The target is a pentapeptide repeat-containing protein from Methylopila sp. Yamaguchi.

Target sequence: MLARYARGERSFQETDTEDPEVLGLDEAILAGADFSRSFLVGSFRRADLRGASFHKANVKTCDFSYADLSHADFRGAAIDATIFQGANLFGARFAGASSQGHEMADGEFPDQ

Starting antibody Fv, numbered sequentially along each chain: VH: QVQLQQSDAELVKPGASVKISCKASGYTYTNVYIHWVKQKPEQGLEWIGYIMIELGTTKYNEKFKGKATLTADKSSSTAYMQLNSLTSEDSAVYFCKMNPGDYWGQGTTLTVSS VL: DIVMTQSQKFMSTSLGNRVSVTCKASQNVIFLVAWFQQKPGQSPKTLIYSASERHSGVPDRFTGSGSGTDFTLTINNVQSEDLAEYFCQQILSYPETFGGGTKLEIK

Modelled complex:
């Protein structure tokens, strides 16, 4: 994943992380990466995720603590138990994201 | 009202060092990045790097590694940029900019003159 | 590094006119472009972020458009206070990079 990104690849749609190696994405440089409709389990602590897409992705239990998620797209994503402590959510979108049965409204943000 | 207040203009001699400050106030974000930008007349704008105030983590433009050192004081919400081994090429206006929110400081003019 | 090119260094217009400032990225930057205004002797002021989102307090006569590599700042109903230099900036990739600027003059 990171080697592909470093070579210029940005589309990681429908990625399914049943592999523990994806859990170690702390501090990863993934700005603009497209994880639409992916199933991700892992840690993105302090990652650069500016403008990344998690559109309709399952990111339940993912740790985005202190990540730069400015302008990220979480519309329609599953975010149950997803951690956003200290994350930069400026301009991020969560409309239609779901957490424990709650569907987020336009302009709503998850707890940090 | 978000405000970035930078330190006063500096006039220094070649070979010296200088430390420019940027105090952030009036925001409610739990964590902020302070970016530094160099502007020379007729040469445009260059991104120097950032510091994340909460954790002190930094990223540098390779061009400025060894020239610039970024630090922060979390308790005062103040970022610092030290510029070393100054030459006339370092004469510029230096801005800080806050992410989130894209707010700019007023700029600090550095003049390196023999 | 991603090069941001503003092909017109100067533009001249009259009060009330519509002008468009263009910016081209050397690589796909999606929508991660900001526009800012800098008046002579002043600090930059952010006008647009995310290609099209107006910053707080910016008049609605300023609009941003584009995605991928081609971006435009449009100023409708140009006012005397719009005399400034306008810069684009990409924020997708480090180092962040700026366009060379476009100076808007009013006849």
């Amino acid at each position: 994943m990171l080697a592909r990104y470093a070579r210029g690849e940005r589309s990681f749609q429908e990625t399914d992380t049943e592999d523990p190696e994806v859990l170690g994405l702390d501090e990863a440089i993934l700005a603009g990466a497209d994880f639409s409709r992916s199933f991700l389990v892992g840690s993105f602590r302090r990652a650069d995720l500016r403008g990344a897409s998690f559109h309709k992705a399952n990111v339940k239990t993912c740790d985005f603590s202190y990540a730069d998620l400015s302008h990220a797209d979480f519309r329609g994503a599953a975010i149950d138990a997803t951690i956003f402590q200290g994350a930069n959510l400026f301009g991020a979108r969560f409309a239609g994201a779901s957490s424990q049965g709650h569907e987020m409204a336009d302009g709503e943000f998850p707890d940090q | 009202q978000v405000q970035l207040q930078q330190s006063d203009a500096e006039l220094v001699k070649p070979g010296a060092s200088v430390k420019i400050s940027c105090k952030a106030s009036g925001y409610t974000y739990t964590n902020v990045y302070i970016h530094w930008v160099k502007q020379k007349p007729e040469q445009g704008l260059e991104w120097i790097g950032y510091i994340m105030i909460e954790l002190g983590t930094t990223k540098y433009n390779e061009k400025f590694k060894g020239k610039a050192t970024l630090t922060a004081d979390k308790s005062s919400s103040t970022a610092y940029m030290q510029l070393n081994s100054l030459t006339s090429e370092d004469s510029a206006v230096y801005f800080c900019k806050m992410n989130p929110g894209d707010y700019w400081g007023q700029g600090t003019t550095l003049t390196v003159s023999s | 590094d991603i090069v941001m090119t503003q092909s017109q260094k100067f533009m001249s217009t009259s009060l009330g006119n519509r002008v468009s400032v263009t910016c081209k990225a050397s690589q796909n930057v999606i929508f991660l472009v900001a526009w800012f205004q800098q008046k002579p002797g002043q600090s930059p002021k952010t006008l647009i972020y995310s290609a099209s989102e107006r910053h707080s307090g910016v008049p609605d006569r300023f609009t941003g458009s584009g995605s991928g590599t081609d971006f435009t700042l449009t100023i409708n109903n140009v006012q005397s206070e719009d005399l400034a230099e306008y810069f684009c900036q990409q924020i997708l990739s480090y180092p962040e990079t700026f366009g060379g600027g476009t100076k808007l003059e009013i006849k």

Every structure and effect reported here comes from computational prediction, not from measurement.

## Variant 1

Heavy-chain M52->N + light-chain Y94->F replaces a CDR-H2 methionine lying against target Y66 and a CDR-L3 tyrosine lying against target R50. Predicted binding falls sharply, and the starting design remains the current lead. The complex cannot be modelled reliably. Losing the methionine's nonpolar contact is a plausible cause, but the two replacements are not separated.

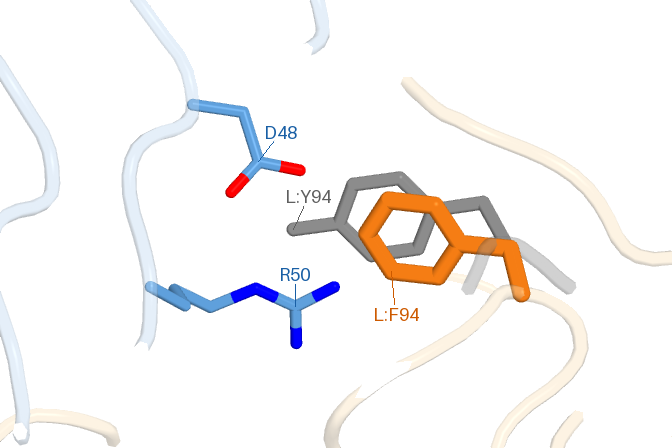
Light-chain Y94->F is shown with target D48 and R50, with the old side chain gray, the new one orange and target residues blue. Each close-up shows one of several predicted models, with close polar atoms joined by dashes; the text counts only contacts that most of the models share.

## Variant 2

Heavy-chain M52->P + light-chain S50->A changes the same neighbor of target Y66, along with a CDR-L2 serine that hydrogen bonds to target H71. The current lead is predicted to be by far the better binder and is kept. Again no dependable structure emerges. Both variants so far remove heavy-chain M52, which suggests, without proving, that it matters.

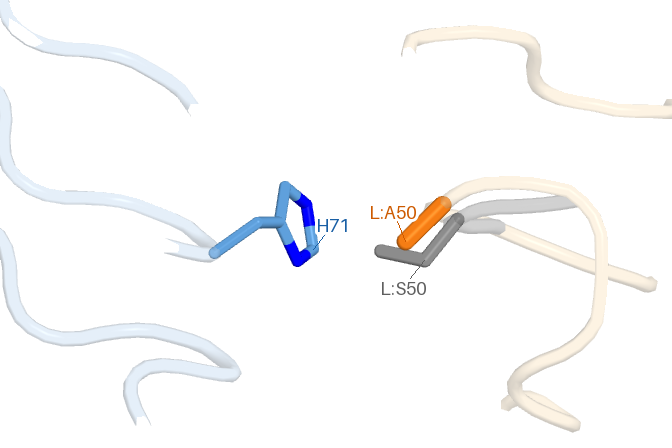
Light-chain S50->A is shown with target H71.

## Variant 3

Light-chain S50->G + Y94->D removes the hydroxyl bonded to target H71 and the ring resting on target R50. Under these replacements, predicted binding is better, and the variant becomes the current lead.

Light-chain D94 forms a salt bridge with target R50, though it also sits near the like charge of target D48. Light-chain G50 only grazes target H71. Elsewhere, heavy-chain E54 meets target Y66, light-chain F31 meets target H71, and light-chain L32 meets target R50. The salt bridge may outweigh the repulsion and the lost hydrogen bond, although glycine could also help by letting its neighbors settle closer.

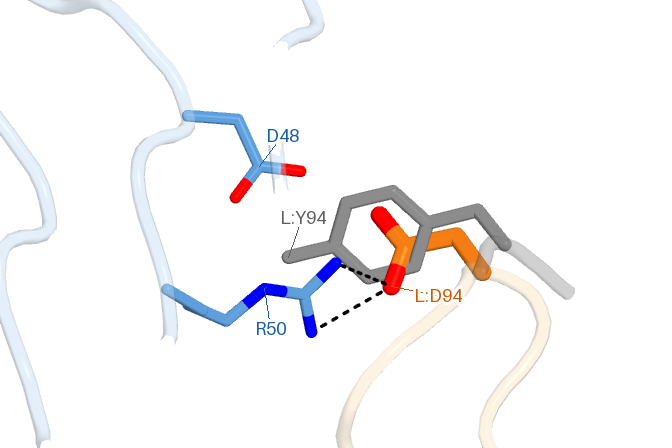
Light-chain Y94->D is shown with target D48 and R50.

## Variant 4

Heavy-chain Y33->R + light-chain Y49->I replaces a CDR-H1 ring touching target D68 and N88 and a framework ring touching target H71 and F90. Predicted binding drops steeply, so the current lead stands. The model cannot place the antibody with confidence. Removing two broad aromatic surfaces may be responsible, but their separate costs are unknown.

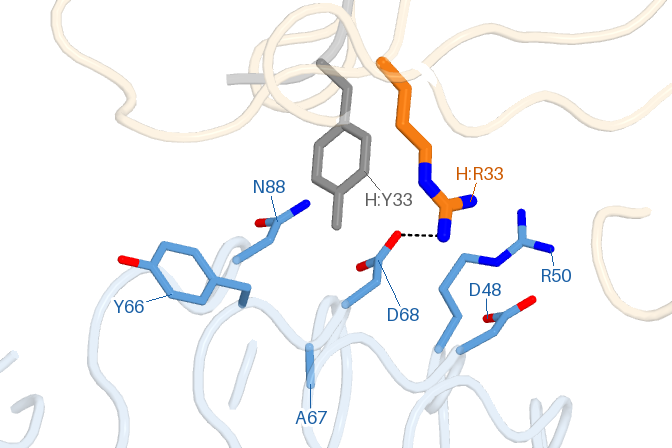
Heavy-chain Y33->R is shown with target D48, R50, Y66, A67, D68 and N88.

## Variant 5

In heavy-chain N31->F + light-chain S93->G, the outgoing CDR-H1 asparagine contacts target G86 and hydrogen bonds to its backbone, while the CDR-L3 serine just brushes target R50. The current lead is expected to bind much better than this variant and is retained. No reliable arrangement is obtained. Phenylalanine cannot make the asparagine's side-chain hydrogen bond, and glycine may loosen CDR-L3, so either could contribute.

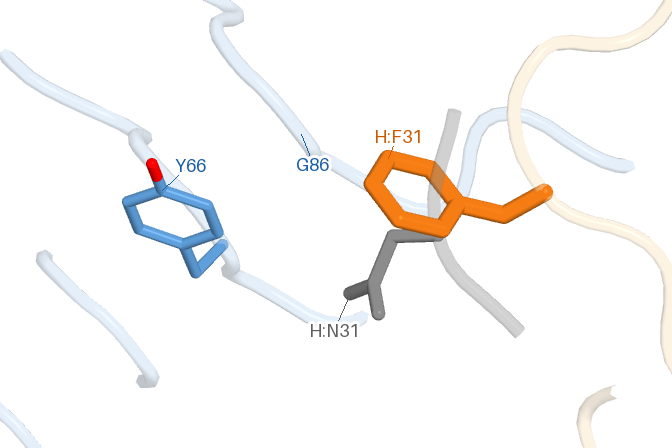
Heavy-chain N31->F is shown with target Y66 and G86.

## Variant 6

Heavy-chain G101->D + light-chain Y49->R puts charges in place of a CDR-H3 glycine that skims target F90 and the tyrosine spanning target H71 and F90. With this pair, predicted binding is worse, and the current lead is unchanged. Heavy-chain D101 still makes only faint contact with target F90, while light-chain R49 keeps F90 but loses target H71. An aromatic ring may cover this patch better than a flexible, charged side chain, though the aspartate could share the cost.

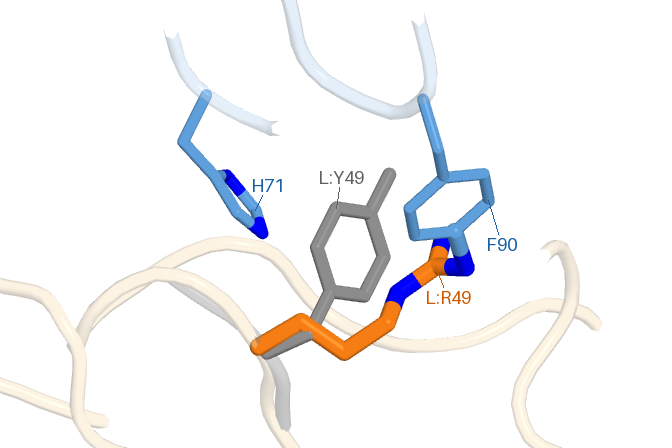
Light-chain Y49->R is shown with target H71 and F90.

## Variant 7

Light-chain F31->H replaces a CDR-L1 phenylalanine resting against target H71. Predicted binding rises, and the replacement is carried into the current lead. The histidine touches target H71 and R93 only lightly, while heavy-chain D102 gains contact with target F90. A smaller, more polar ring may let the antibody seat differently. The gain belongs to this single replacement, but its own contacts do not explain it.

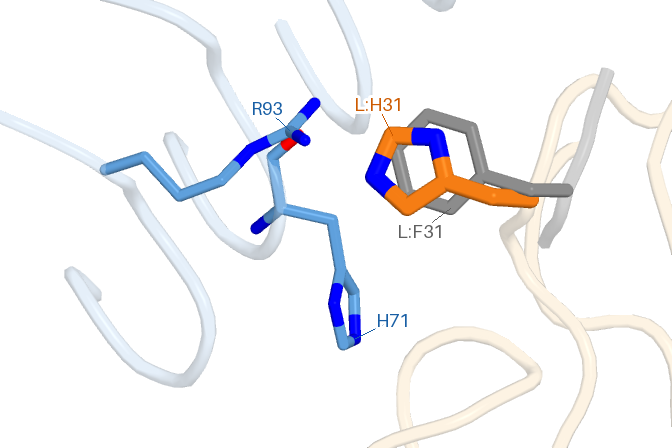
Light-chain F31->H is shown with target H71 and R93.

## Variant 8

Light-chain I30->V + E96->D shortens a CDR-L1 isoleucine touching target G32 and a CDR-L3 glutamate that forms a salt bridge with target R50. The current lead is predicted to remain the better binder, and neither replacement is kept. Light-chain D96 preserves the salt bridge, but V30 has no consistent contact with the target. Lost reach at position 30 is the visible difference, although the shorter acid might also pair less well.

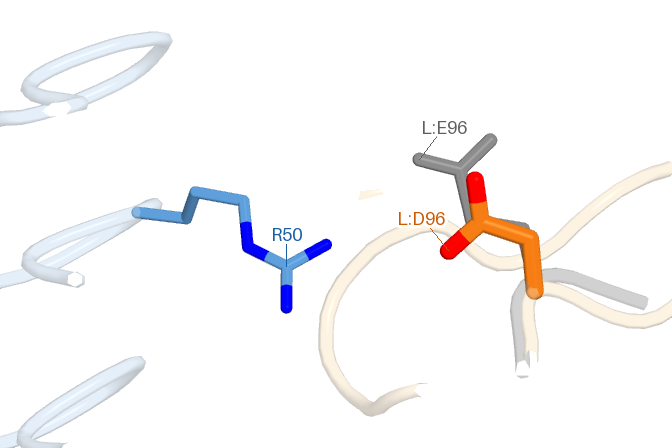
Light-chain E96->D is shown with target R50.

## Variant 9

Heavy-chain P100->Y replaces the CDR-H3 proline that sits against target N88 and F90. Under this replacement, predicted binding is far worse, and the current lead stays. The resulting complex is too uncertain to assign contacts. Proline is compact and restricts the backbone, so tyrosine may crowd the site, relax the loop's shape, or both.

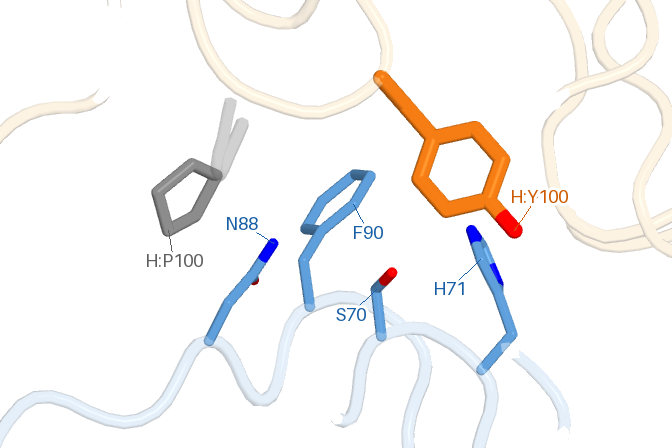
Heavy-chain P100->Y is laid onto the earlier design's pose, with target S70, H71, N88 and F90.

## Variant 10

Light-chain S93->P alters the CDR-L3 serine in marginal contact with target R50. Predicted binding declines sharply, leaving the current lead in place. The proline is equally marginal to target R50, and light-chain I30 even gains contact with target G51, so the contacts do not explain the loss. Proline may strain a loop whose backbone at light-chain I91 and L92 hydrogen bonds to target R50. The earlier glycine variant is also consistent with sensitivity to backbone geometry here.

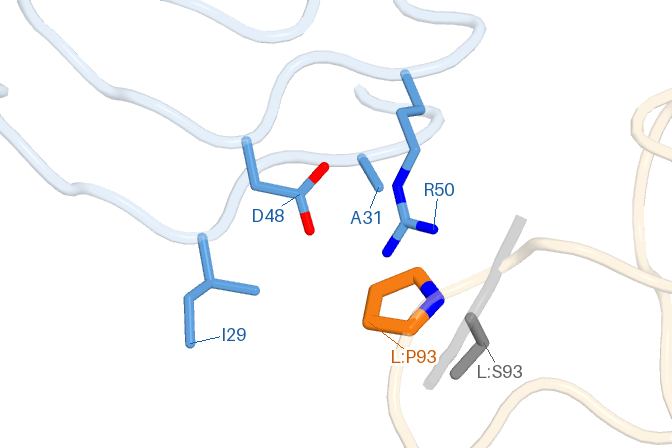
Light-chain S93->P is shown with target I29, A31, D48 and R50.

## Variant 11

Heavy-chain L55->F + light-chain Y49->E changes a CDR-H2 leucine lying against target R46 and Y66, and the tyrosine that now touches target H71, F90 and G91. The current lead is predicted to outperform this variant by a wide margin and is kept.

Heavy-chain F55 retains both of the leucine's partners, but light-chain E49 keeps only target F90. Heavy-chain N31 also loses its contact and hydrogen bond with target G86, and heavy-chain E54 leaves target Y66. Glutamate may cover the tyrosine's patch poorly, or the bulkier phenylalanine may displace neighboring loops.

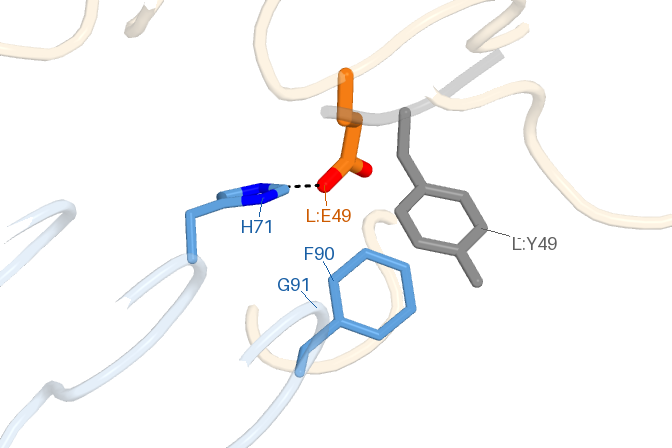
Light-chain Y49->E is shown with target H71, F90 and G91.

## Variant 12

Heavy-chain L55->E + light-chain Y49->F revisits the leucine beside target R46 and Y66 and the tyrosine beside target H71, F90 and G91. With these replacements, predicted binding is much worse, and the current lead holds. No trustworthy structure results, even though glutamate could in principle pair with target R46 and phenylalanine preserves the ring. The leucine's nonpolar surface, the tyrosine's hydroxyl or both may be needed.

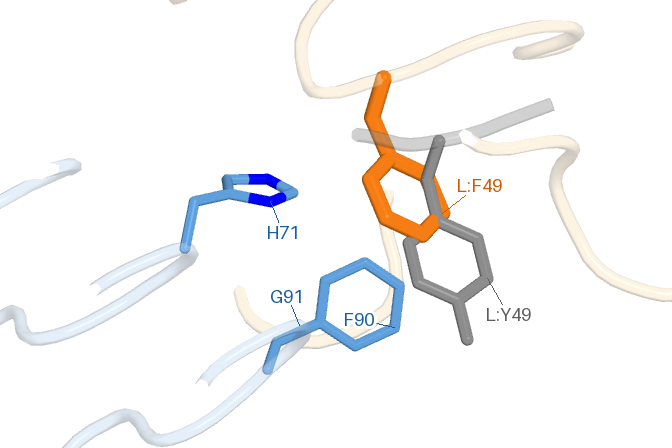
Light-chain Y49->F is shown with target H71, F90 and G91.

## Variant 13

Heavy-chain Y33->W + D102->Y replaces a tyrosine that now only grazes target Y66, A67, D68 and N88, and a CDR-H3 aspartate lying against target F90. Predicted binding goes up, and this variant takes over as the current lead.

Heavy-chain W33 fits against target A67 and N88. Heavy-chain Y102 keeps the contact with target F90 and adds a hydrogen bond to target H71. The larger indole probably fills loosely occupied space, while tyrosine offers a ring to F90 and a polar tip to H71. Neither replacement can be credited alone.

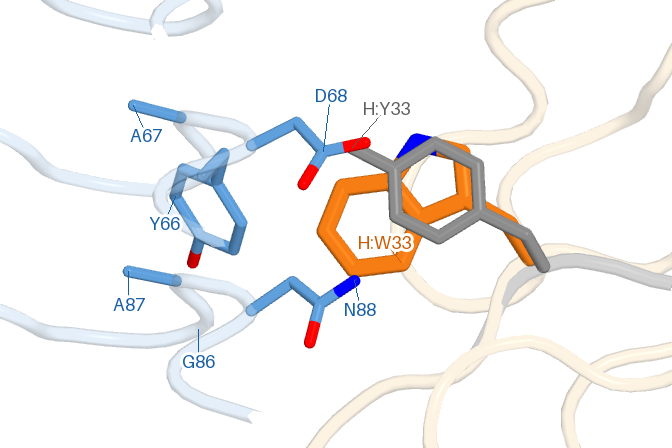
Heavy-chain Y33->W is shown with target Y66, A67, D68, G86, A87 and N88.

## Variant 14

Heavy-chain Y29->F + G101->P changes a CDR-H1 tyrosine and a CDR-H3 glycine, each in slight contact with target F90. The current lead is expected to be much the stronger binder and is retained. Heavy-chain F29 makes no lasting contact, while P101 presses against target F90 and P100 gains target S70. However, heavy-chain N99 loses its hydrogen bond to target N88. Consecutive prolines may reshape CDR-H3 at that bond's expense, although the lost tyrosine hydroxyl could also matter.

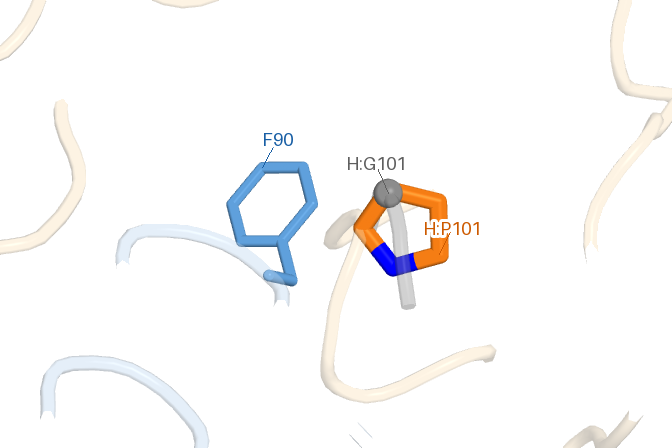
Heavy-chain G101->P is shown with target F90.

## Variant 15

Heavy-chain P100->E + light-chain L32->K replaces the proline against target N88 and F90 and a CDR-L1 leucine against target R50, G51 and H71. Under this pair, predicted binding is far weaker, and the current lead is unchanged.

Heavy-chain E100 keeps only target N88. Light-chain K32 hydrogen bonds to the backbone of target H71 but loses target R50. Heavy-chain N31 and W33 gain target Y66, and W33 also gains target A87, while M52 leaves Y66 and N99 loses its bond to N88. Removing proline may again disturb CDR-H3, and lysine may be unwelcome near the positive target R50.

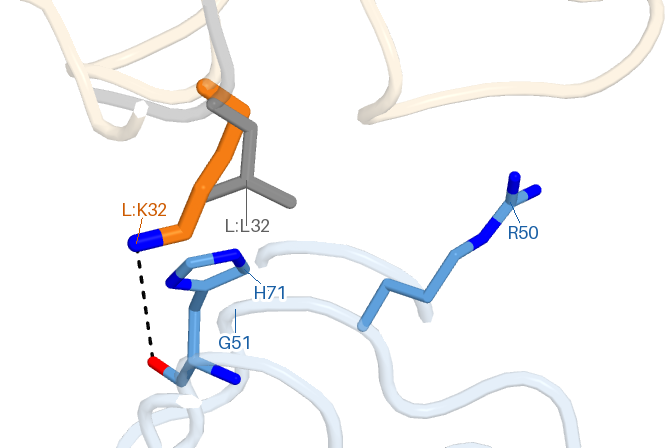
Light-chain L32->K is shown with target R50, G51 and H71.

## Variant 16

Heavy-chain W33->K + light-chain L32->S replaces the tryptophan against target A67 and N88 and the leucine against target R50, G51 and H71. Predicted binding falls steeply, and the current lead is kept.

Heavy-chain K33 forms a salt bridge with target D68, but light-chain S32 only brushes target G51 and H71. Light-chain H31 gains a hydrogen bond to the backbone of target H71, I91 meets H71, and Y49 meets target G91, while heavy-chain M52 and E54 both leave target Y66. The new contacts apparently cannot compensate for losing two large nonpolar side chains.

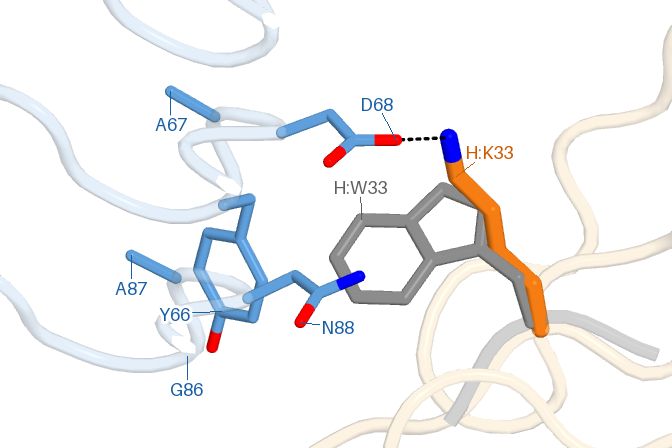
Heavy-chain W33->K is shown with target Y66, A67, D68, G86, A87 and N88.

## The final design and what the target favors

The best design is variant 13, carrying heavy-chain Y33->W + D102->Y and light-chain F31->H + S50->G + Y94->D. It has a confidently modelled interface and is predicted to bind far better than the starting design.

Final sequence: VH: QVQLQQSDAELVKPGASVKISCKASGYTYTNVWIHWVKQKPEQGLEWIGYIMIELGTTKYNEKFKGKATLTADKSSSTAYMQLNSLTSEDSAVYFCKMNPGYYWGQGTTLTVSS VL: DIVMTQSQKFMSTSLGNRVSVTCKASQNVIHLVAWFQQKPGQSPKTLIYGASERHSGVPDRFTGSGSGTDFTLTINNVQSEDLAEYFCQQILSDPETFGGGTKLEIK

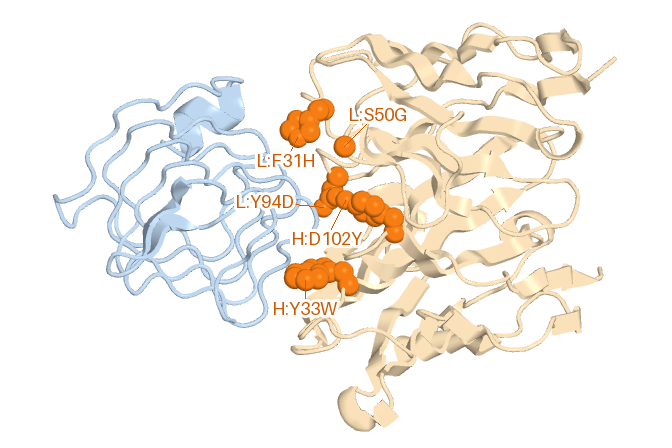
The whole final complex is shown with the target pale blue, the binder pale orange and side chains that differ from the start as orange spheres.

The predictions favor surrounding target R50 with acids at light-chain 94 and 96, backbone hydrogen bonds from light-chain I91 and L92, and nonpolar contact from light-chain L32. At target H71 and F90 they favor tyrosines at light-chain 49 and heavy-chain 102, with histidine at light-chain 31 and glycine at light-chain 50 nearby.

Around target N88, they favor a large ring at heavy-chain 33, a hydrogen bond from heavy-chain N99 and the compact proline at heavy-chain 100. Heavy-chain M52 and L55 supply nonpolar contact with target Y66, heavy-chain N31 bonds to the backbone of target G86, and light-chain I30 reaches target G32.

Tyrosine at heavy-chain 100 and proline at light-chain 93 are each strongly disfavored on their own. Paired replacements argue less directly against putting charges at heavy-chain 33, 55 and 100 or light-chain 32 and 49, and against replacing heavy-chain M52 or G101. Overall, the predictions favor new polar bonds that leave the nonpolar contacts and the shapes of both CDR3 loops intact.